The surface this binder covers runs across the helices of a TPR repeat-containing protein from Chlorobiaceae. It mixes aromatic and aliphatic side chains with asparagines and charged residues.

The target sequence: MMHYKRVFPFFLLILCFGFSACGPNAKDLNTSGIEKLKNEDYEGALEDFTKAVEKDPEFAESYLNRGFVYGNRGELQEALADFNKAIEMDSGYVEAYYNRGFIYGFFEEFDKAVADFDKVIELNPKDAEAYINRALIRSRIGDREGELADLKKAAALGDPTARNWLDDNGVEWEDAGKSSDSAENPE

The starting design, a 63-residue minibinder: MKKTIRSLRAKRAIVFAIYLFLKKELEENEDLSEEEKEEIEEIMDDLMIIYFSFQFKYFIENE

Co-folded model of the target and the binder:
């Protein structure tokens, strides 16, 4: 009986199947996808990021990058699903909250957009653009007081757009450490 | 590097502001023709695509 020959195919299958070092890992696939984005090969990038998350379903960066490809293709529901996955895998992933907040804004799900910008601000309280983006949503939903508070925060952080808007609308704002003697209009 | 990241975020905020403005026009401006509404919707779709294109530019510039 040739039992040894039947074992050889099984050992070969175990070696090939059990050793993913023979092919690219998730990090290599993610790097390859980024390079394809640089060359405007969006379909190839999408394939690489998809393989990356199949190899490592907890790889938050590959979900984020695939979400960008879907967004660039106008496939916003697919982008949203991937940004949700990125956040599930890394709950401190600032860029994923940023992008999900924008998608919720595009869908007019404004309460969810505000919540995502709240999280960006919690993680990065000196990010003036996050306050500006939350102010934009708050303007849309008629939250005048919240809008002004966010614009004042952005202005205090040095954002020239927020400063100019507040000045143009006759709204006072406070630069930390500035005296009233230096409060001639900046410009 | 940090200048590039802030520039990216500022560009995203500008695109977002324009998108929200155009969306408000679609909802509130009763003088728009159907052709003008379709053109605005096409511009808004392009703005969404442009938003995501800024991330690709960041990858290129961050060599």

The binder's first helix lies against target Phe102, Phe106 and Leu136, while its second reaches from those same phenylalanines past Phe68 and Asn72 to Ile34. All structures and binding effects here are computed, not measured. Each design adds swaps to the template, meaning the best design so far.

In the R6Q/F16W/E27D variant, predicted recognition of the target is poorer than in the template. Binder Arg6 originally grazes target Glu129, Phe16 nestles among target Phe102, Gly105, Phe106, Asn133 and Ile137, and Glu27 pairs with target Arg140. Tryptophan may be too bulky for that niche, but the variant has no reliable pose to show it.

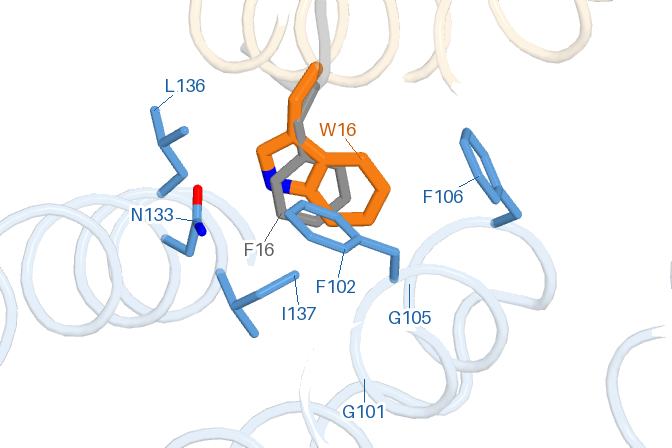
F16W, with the old side chain gray, the new one orange, and target residues including Phe102, Gly105 and Phe106 blue. Dashes in these pictures mark polar contacts in a single prediction; some don't hold up in repeat predictions, and the text doesn't count them.

R9Q/F16E/S53W yields a far looser predicted binder, again without a trustworthy pose. It removes binder Arg9, which forms a salt bridge with target Asp127, and Ser53, which hydrogen-bonds to target Asn72. Putting a carboxylate in Phe16's greasy niche is plausibly costly, though any of the swaps could contribute.

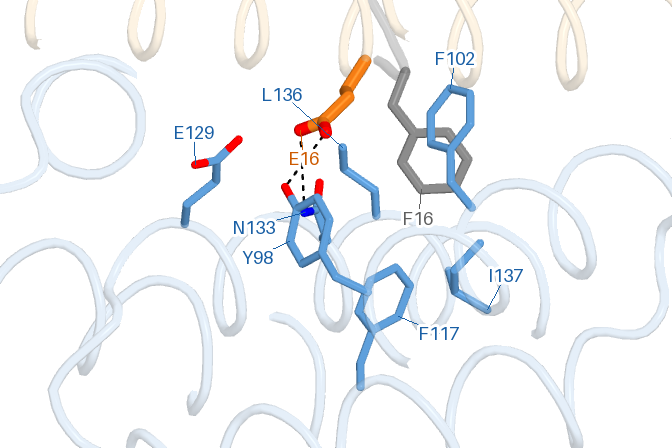
F16E beside target Phe102, Phe117, Asn133 and Ile137.

Introduced into the template, R12K/K23P produces no net change in predicted binding and is set aside. Binder residue 12 trades a salt bridge with target Glu95 for one with Glu129, while Pro23 gives up target Glu108. New packing by binder Leu20 and Phe21 may offset the polar contacts lost elsewhere.

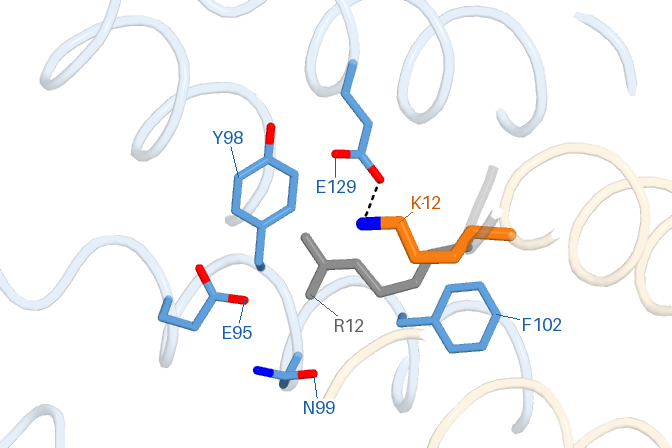
R12K near target Glu95, Phe102 and Glu129.

The F59V variant is predicted to bind more avidly and becomes the template. Binder Phe59, on the second helix, rests against target Ile34 and Leu37. Valine keeps Ile34 and picks up Phe68, while neighboring binder Ile60 takes over Leu37. The smaller side chain may let this end of the helix settle more snugly.

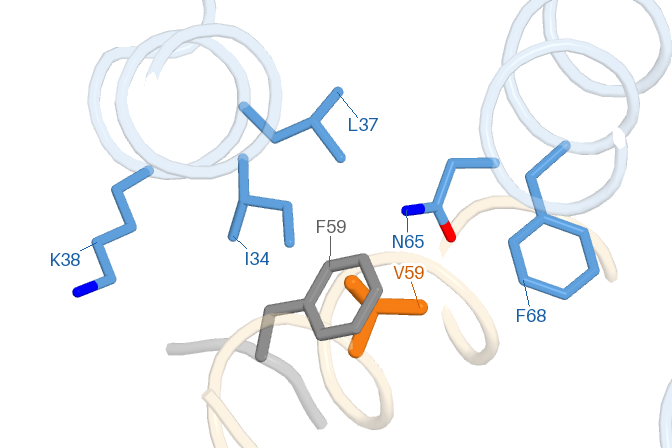
F59V among target Ile34, Leu37 and Phe68.

With R9Q/F16W/K24M, modelled recognition is far poorer. In the template, binder Arg9 and Lys24 lean on target Glu129 and Arg140, respectively, and Phe16 fills its niche. The variant cannot be placed with confidence. Losing Phe16 is the common thread among the unplaced designs, which suggests that its ring anchors the first helix.

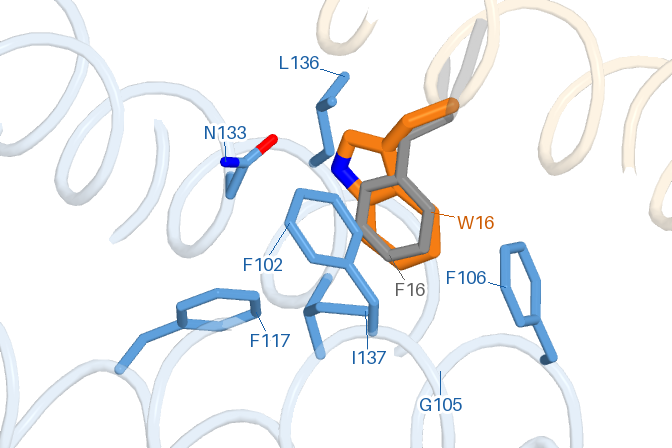
F16W laid onto the earlier design's pose, beside target Phe102, Phe106 and Phe117.

A13S yields a tighter predicted binder and is carried forward. Binder Ala13 only brushes the target, whereas serine hydrogen-bonds to target Glu129 and Asn133. Its hydroxyl appears to satisfy these polar groups while adding little bulk. One turn away, binder Arg9 also gains a salt bridge with Glu129.

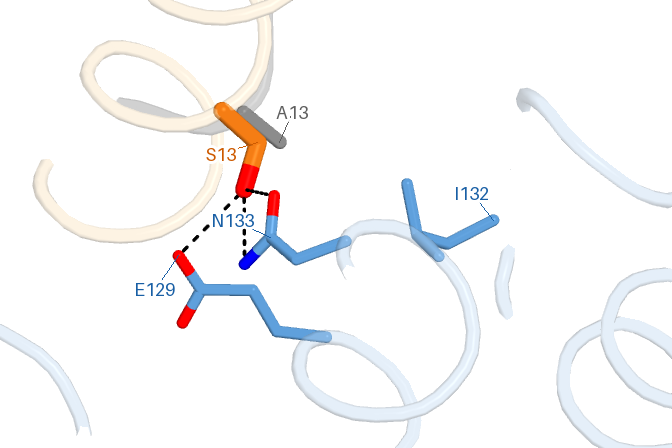
A13S with target Glu129, Ile132 and Asn133.

R9K produces no net change in computed binding, so arginine stays. The binder's lysine retains the salt bridge to target Asp127 and still touches Glu129, but loses the Glu129 salt bridge and the Tyr98 contact. Either positive side chain seems adequate for this acidic patch.

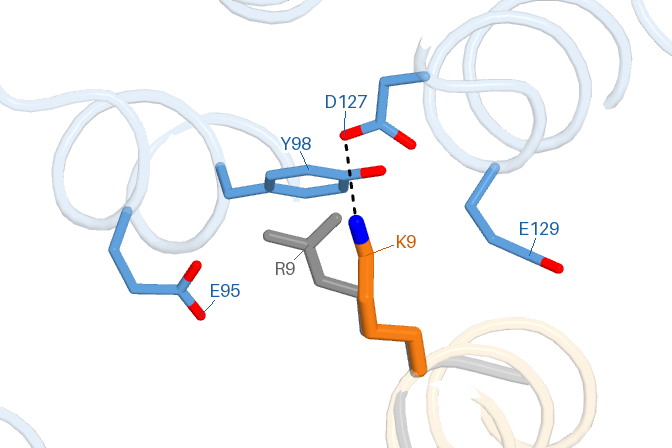
R9K near target Tyr98, Asp127 and Glu129.

The R9M/F52M/F56L variant is expected to bind far less avidly. Uncharged binder Met9 abandons the acidic patch, and Met52 keeps most of phenylalanine's partners but loses target Leu76. Binder Leu56 touches the same residues as Phe56 does. Lost salt bridges and lost aromatic surface are both plausible causes.

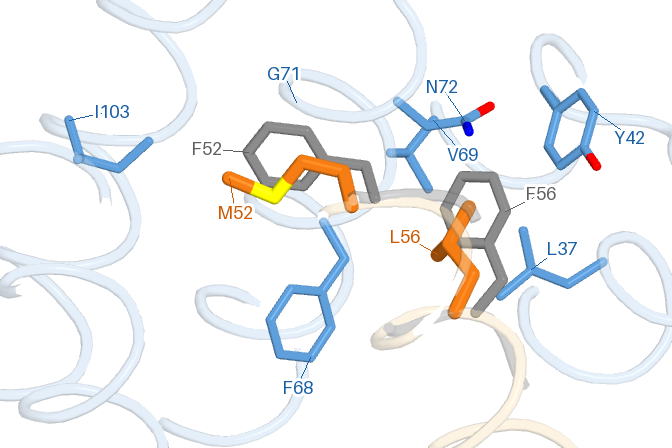
F52M and F56L against target Leu37, Tyr42, Phe68, Asn72 and Ile103.

In the I49K/Y58I variant, predicted recognition improves, making it the new template. Binder Ile49 hardly reaches target Asn72, but with lysine there, a backbone hydrogen bond forms. Binder Ile58 drops tyrosine's contact with target Glu95. The second helix may sit better against Asn72, although neither swap can be credited alone.

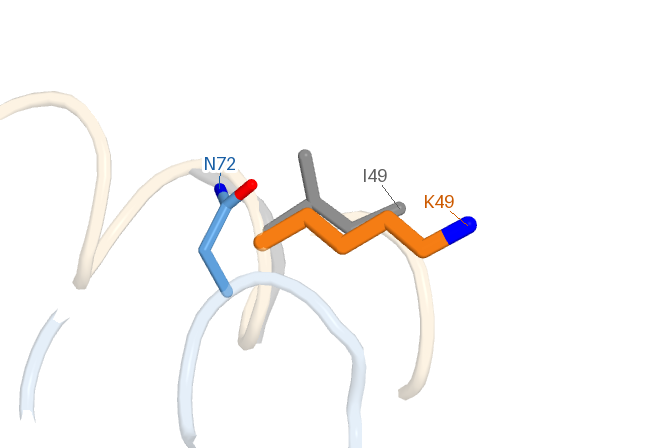
I49K beside target Asn72.

S13R/Y19W/K23Q yields a binder computed to be equivalent to the template, which stands. Binder Arg13 exchanges serine's hydrogen bonds for a salt bridge to target Glu129 and contact with Ile132 and Leu136. Binder Trp19 adds target Gly105, and Gln23 hydrogen-bonds to target Glu108 and Arg140. Gains and losses apparently cancel.

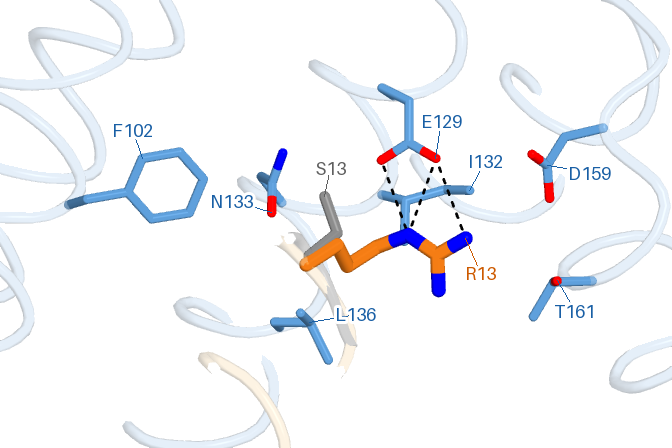
S13R among target Glu129, Ile132, Asn133 and Leu136.

Introduced into the template, Y19W/M48I produces a gain in predicted binding, and both swaps stay. The two binder positions meet target Phe106 from different helices, with residue 48 also touching target Leu76. Their partners are unchanged, so the contacts do not readily explain the gain. A broader ring and a branched chain may fit more closely, and binder Lys23 gains a salt bridge to target Glu108.

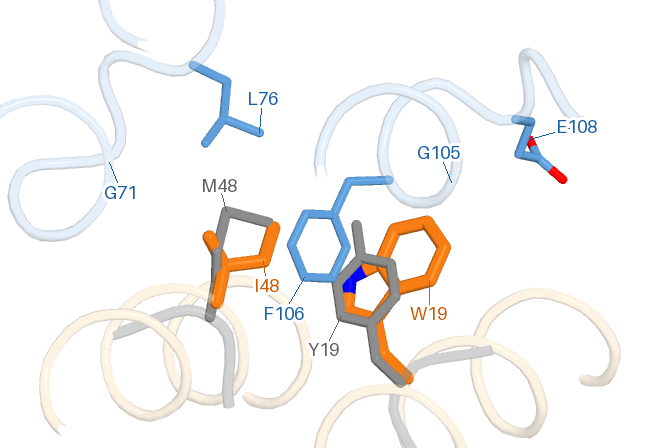
M48I and Y19W around target Leu76, Gly105 and Phe106.

The Y51F/F52L/E63I variant is predicted to bind less avidly. Without its hydroxyl, binder residue 51 cannot hydrogen-bond to target Asn99. Binder Leu52 keeps target Gly71 and Asn72 but loses Phe68, Phe83 and Ile103, while the terminal Ile63 still touches target Ile34. The thinner packing at position 52 looks the likeliest cause.

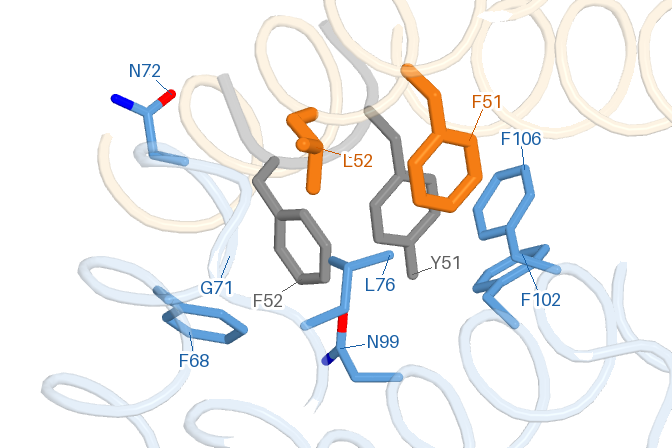
F52L and Y51F near target Phe68, Asn72, Asn99 and Phe102.

With R12I/Y51L/E63N, modelled recognition improves, and this design becomes the template. Binder Ile12 exchanges a salt bridge to target Glu95 for packing against Phe102. Binder Leu51 also rests on Phe102, giving up target Phe106 and the Asn99 hydrogen bond, which therefore seems dispensable. Binder Asn63 removes a negative charge near target Glu35. Nonpolar cover for Phe102 and reduced repulsion could both help.

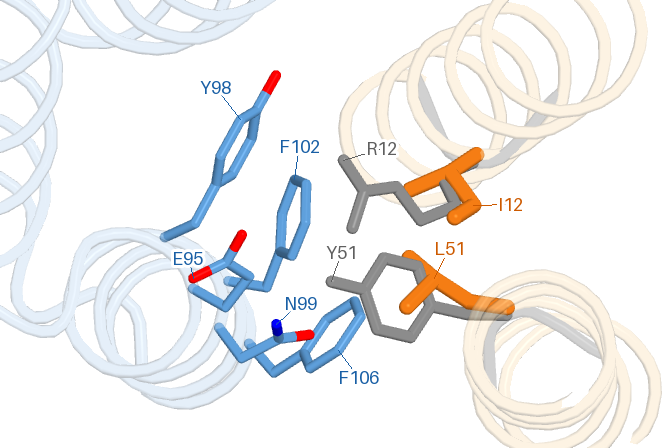
Y51L and R12I around target Glu95, Asn99 and Phe102.

F56I yields a binder predicted to match the template and is not adopted. Binder Ile56 holds on to target Leu37, Phe68 and Asn72 but lets go of Tyr42 and Val69. New contacts from binder Lys49 and Gln55 may compensate, and a ring seems optional here.

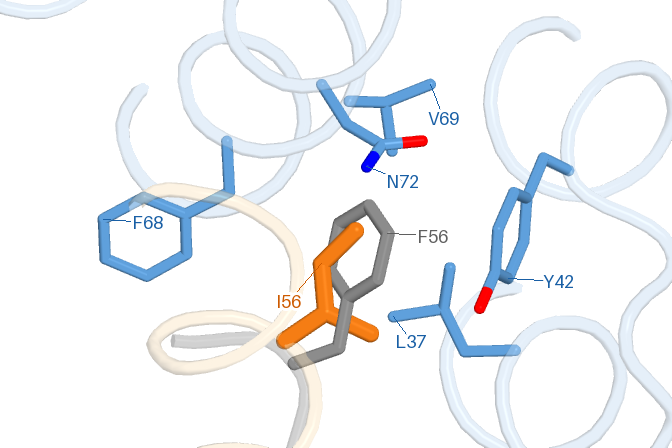
F56I against target Leu37, Tyr42, Phe68, Val69 and Asn72.

F52L/F56V/N63I produces a large loss in computed binding. Binder Leu52 touches only target Gly71, and Val56 keeps only target Leu37 and Phe68, while residue 63 stays on target Ile34. Shrinking both phenylalanines, a helical turn apart, probably leaves the second helix poorly supported.

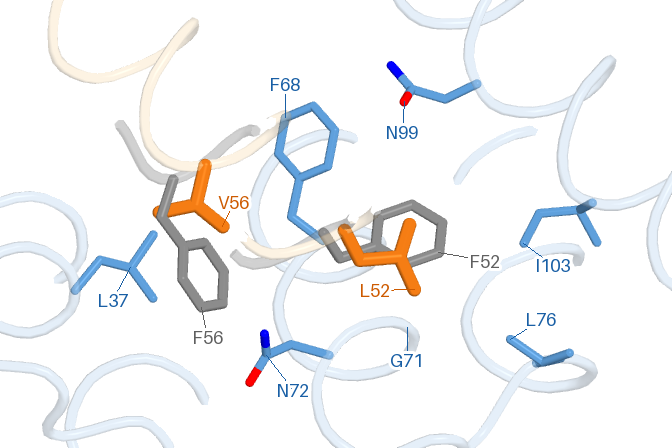
F52L and F56V near target Leu37, Phe68, Gly71 and Asn72.

The S13R/I48P variant is expected to bind about as well as the template, which is retained. Binder Arg13 again replaces serine's hydrogen bonds with packing and a salt bridge to target Glu129. Proline often strains a helix, yet binder Pro48 maintains contact with target Leu76 and Phe106.

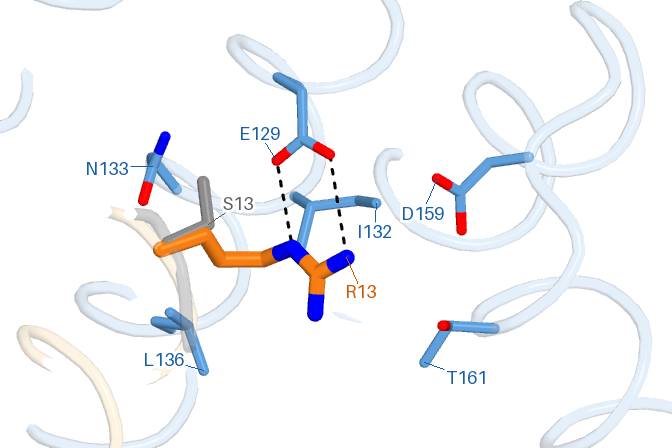
S13R beside target Glu129, Ile132, Asn133 and Leu136.

The best design overall carries R12I/A13S/Y19W/M48I/I49K/Y51L/Y58I/F59V/E63N. It is predicted to bind far better than the starting design, with a confidently modelled interface.

Its sequence: MKKTIRSLRAKISIVFAIWLFLKKELEENEDLSEEEKEEIEEIMDDLIKILFSFQFKIVIENN

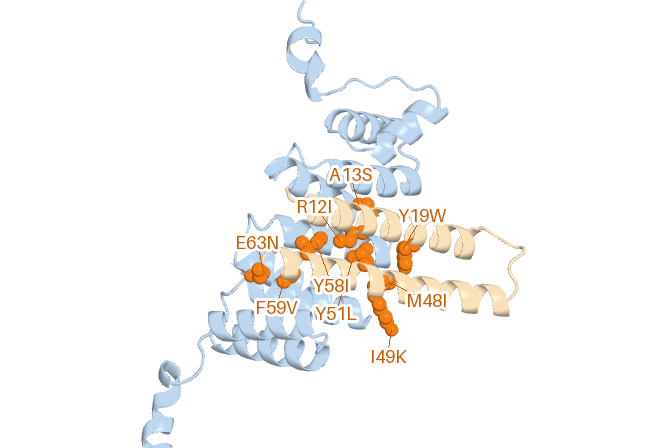
The final complex, with the target pale blue, the binder pale orange and side chains that differ from the start as orange spheres.

The predictions favor a binder with a phenylalanine anchor on each helix: Phe16 against target Phe102, Phe106 and Ile137, and Phe52 against target Phe68, Phe83 and Ile103. Around them, they favor nonpolar side chains, with binder Ile12 and Leu51 covering target Phe102, and binder Trp19 and Ile48 flanking target Phe106, though these arrive in combined swaps. Binder position 56 accepts phenylalanine or isoleucine, and position 59 does better with valine than with phenylalanine.

For polar contacts, the predictions favor a positive charge at binder position 9 facing target Asp127, and serine over alanine at 13 to engage target Glu129 and Asn133. Binder Lys49 beside target Asn72 and a neutral residue at 63 may also help. The main things to avoid are replacing binder Phe16 with something bulkier or charged, and trading Phe52's ring for an aliphatic chain, especially while also shrinking residue 56. Those changes are only tried alongside others, but every design containing one is predicted to bind more weakly.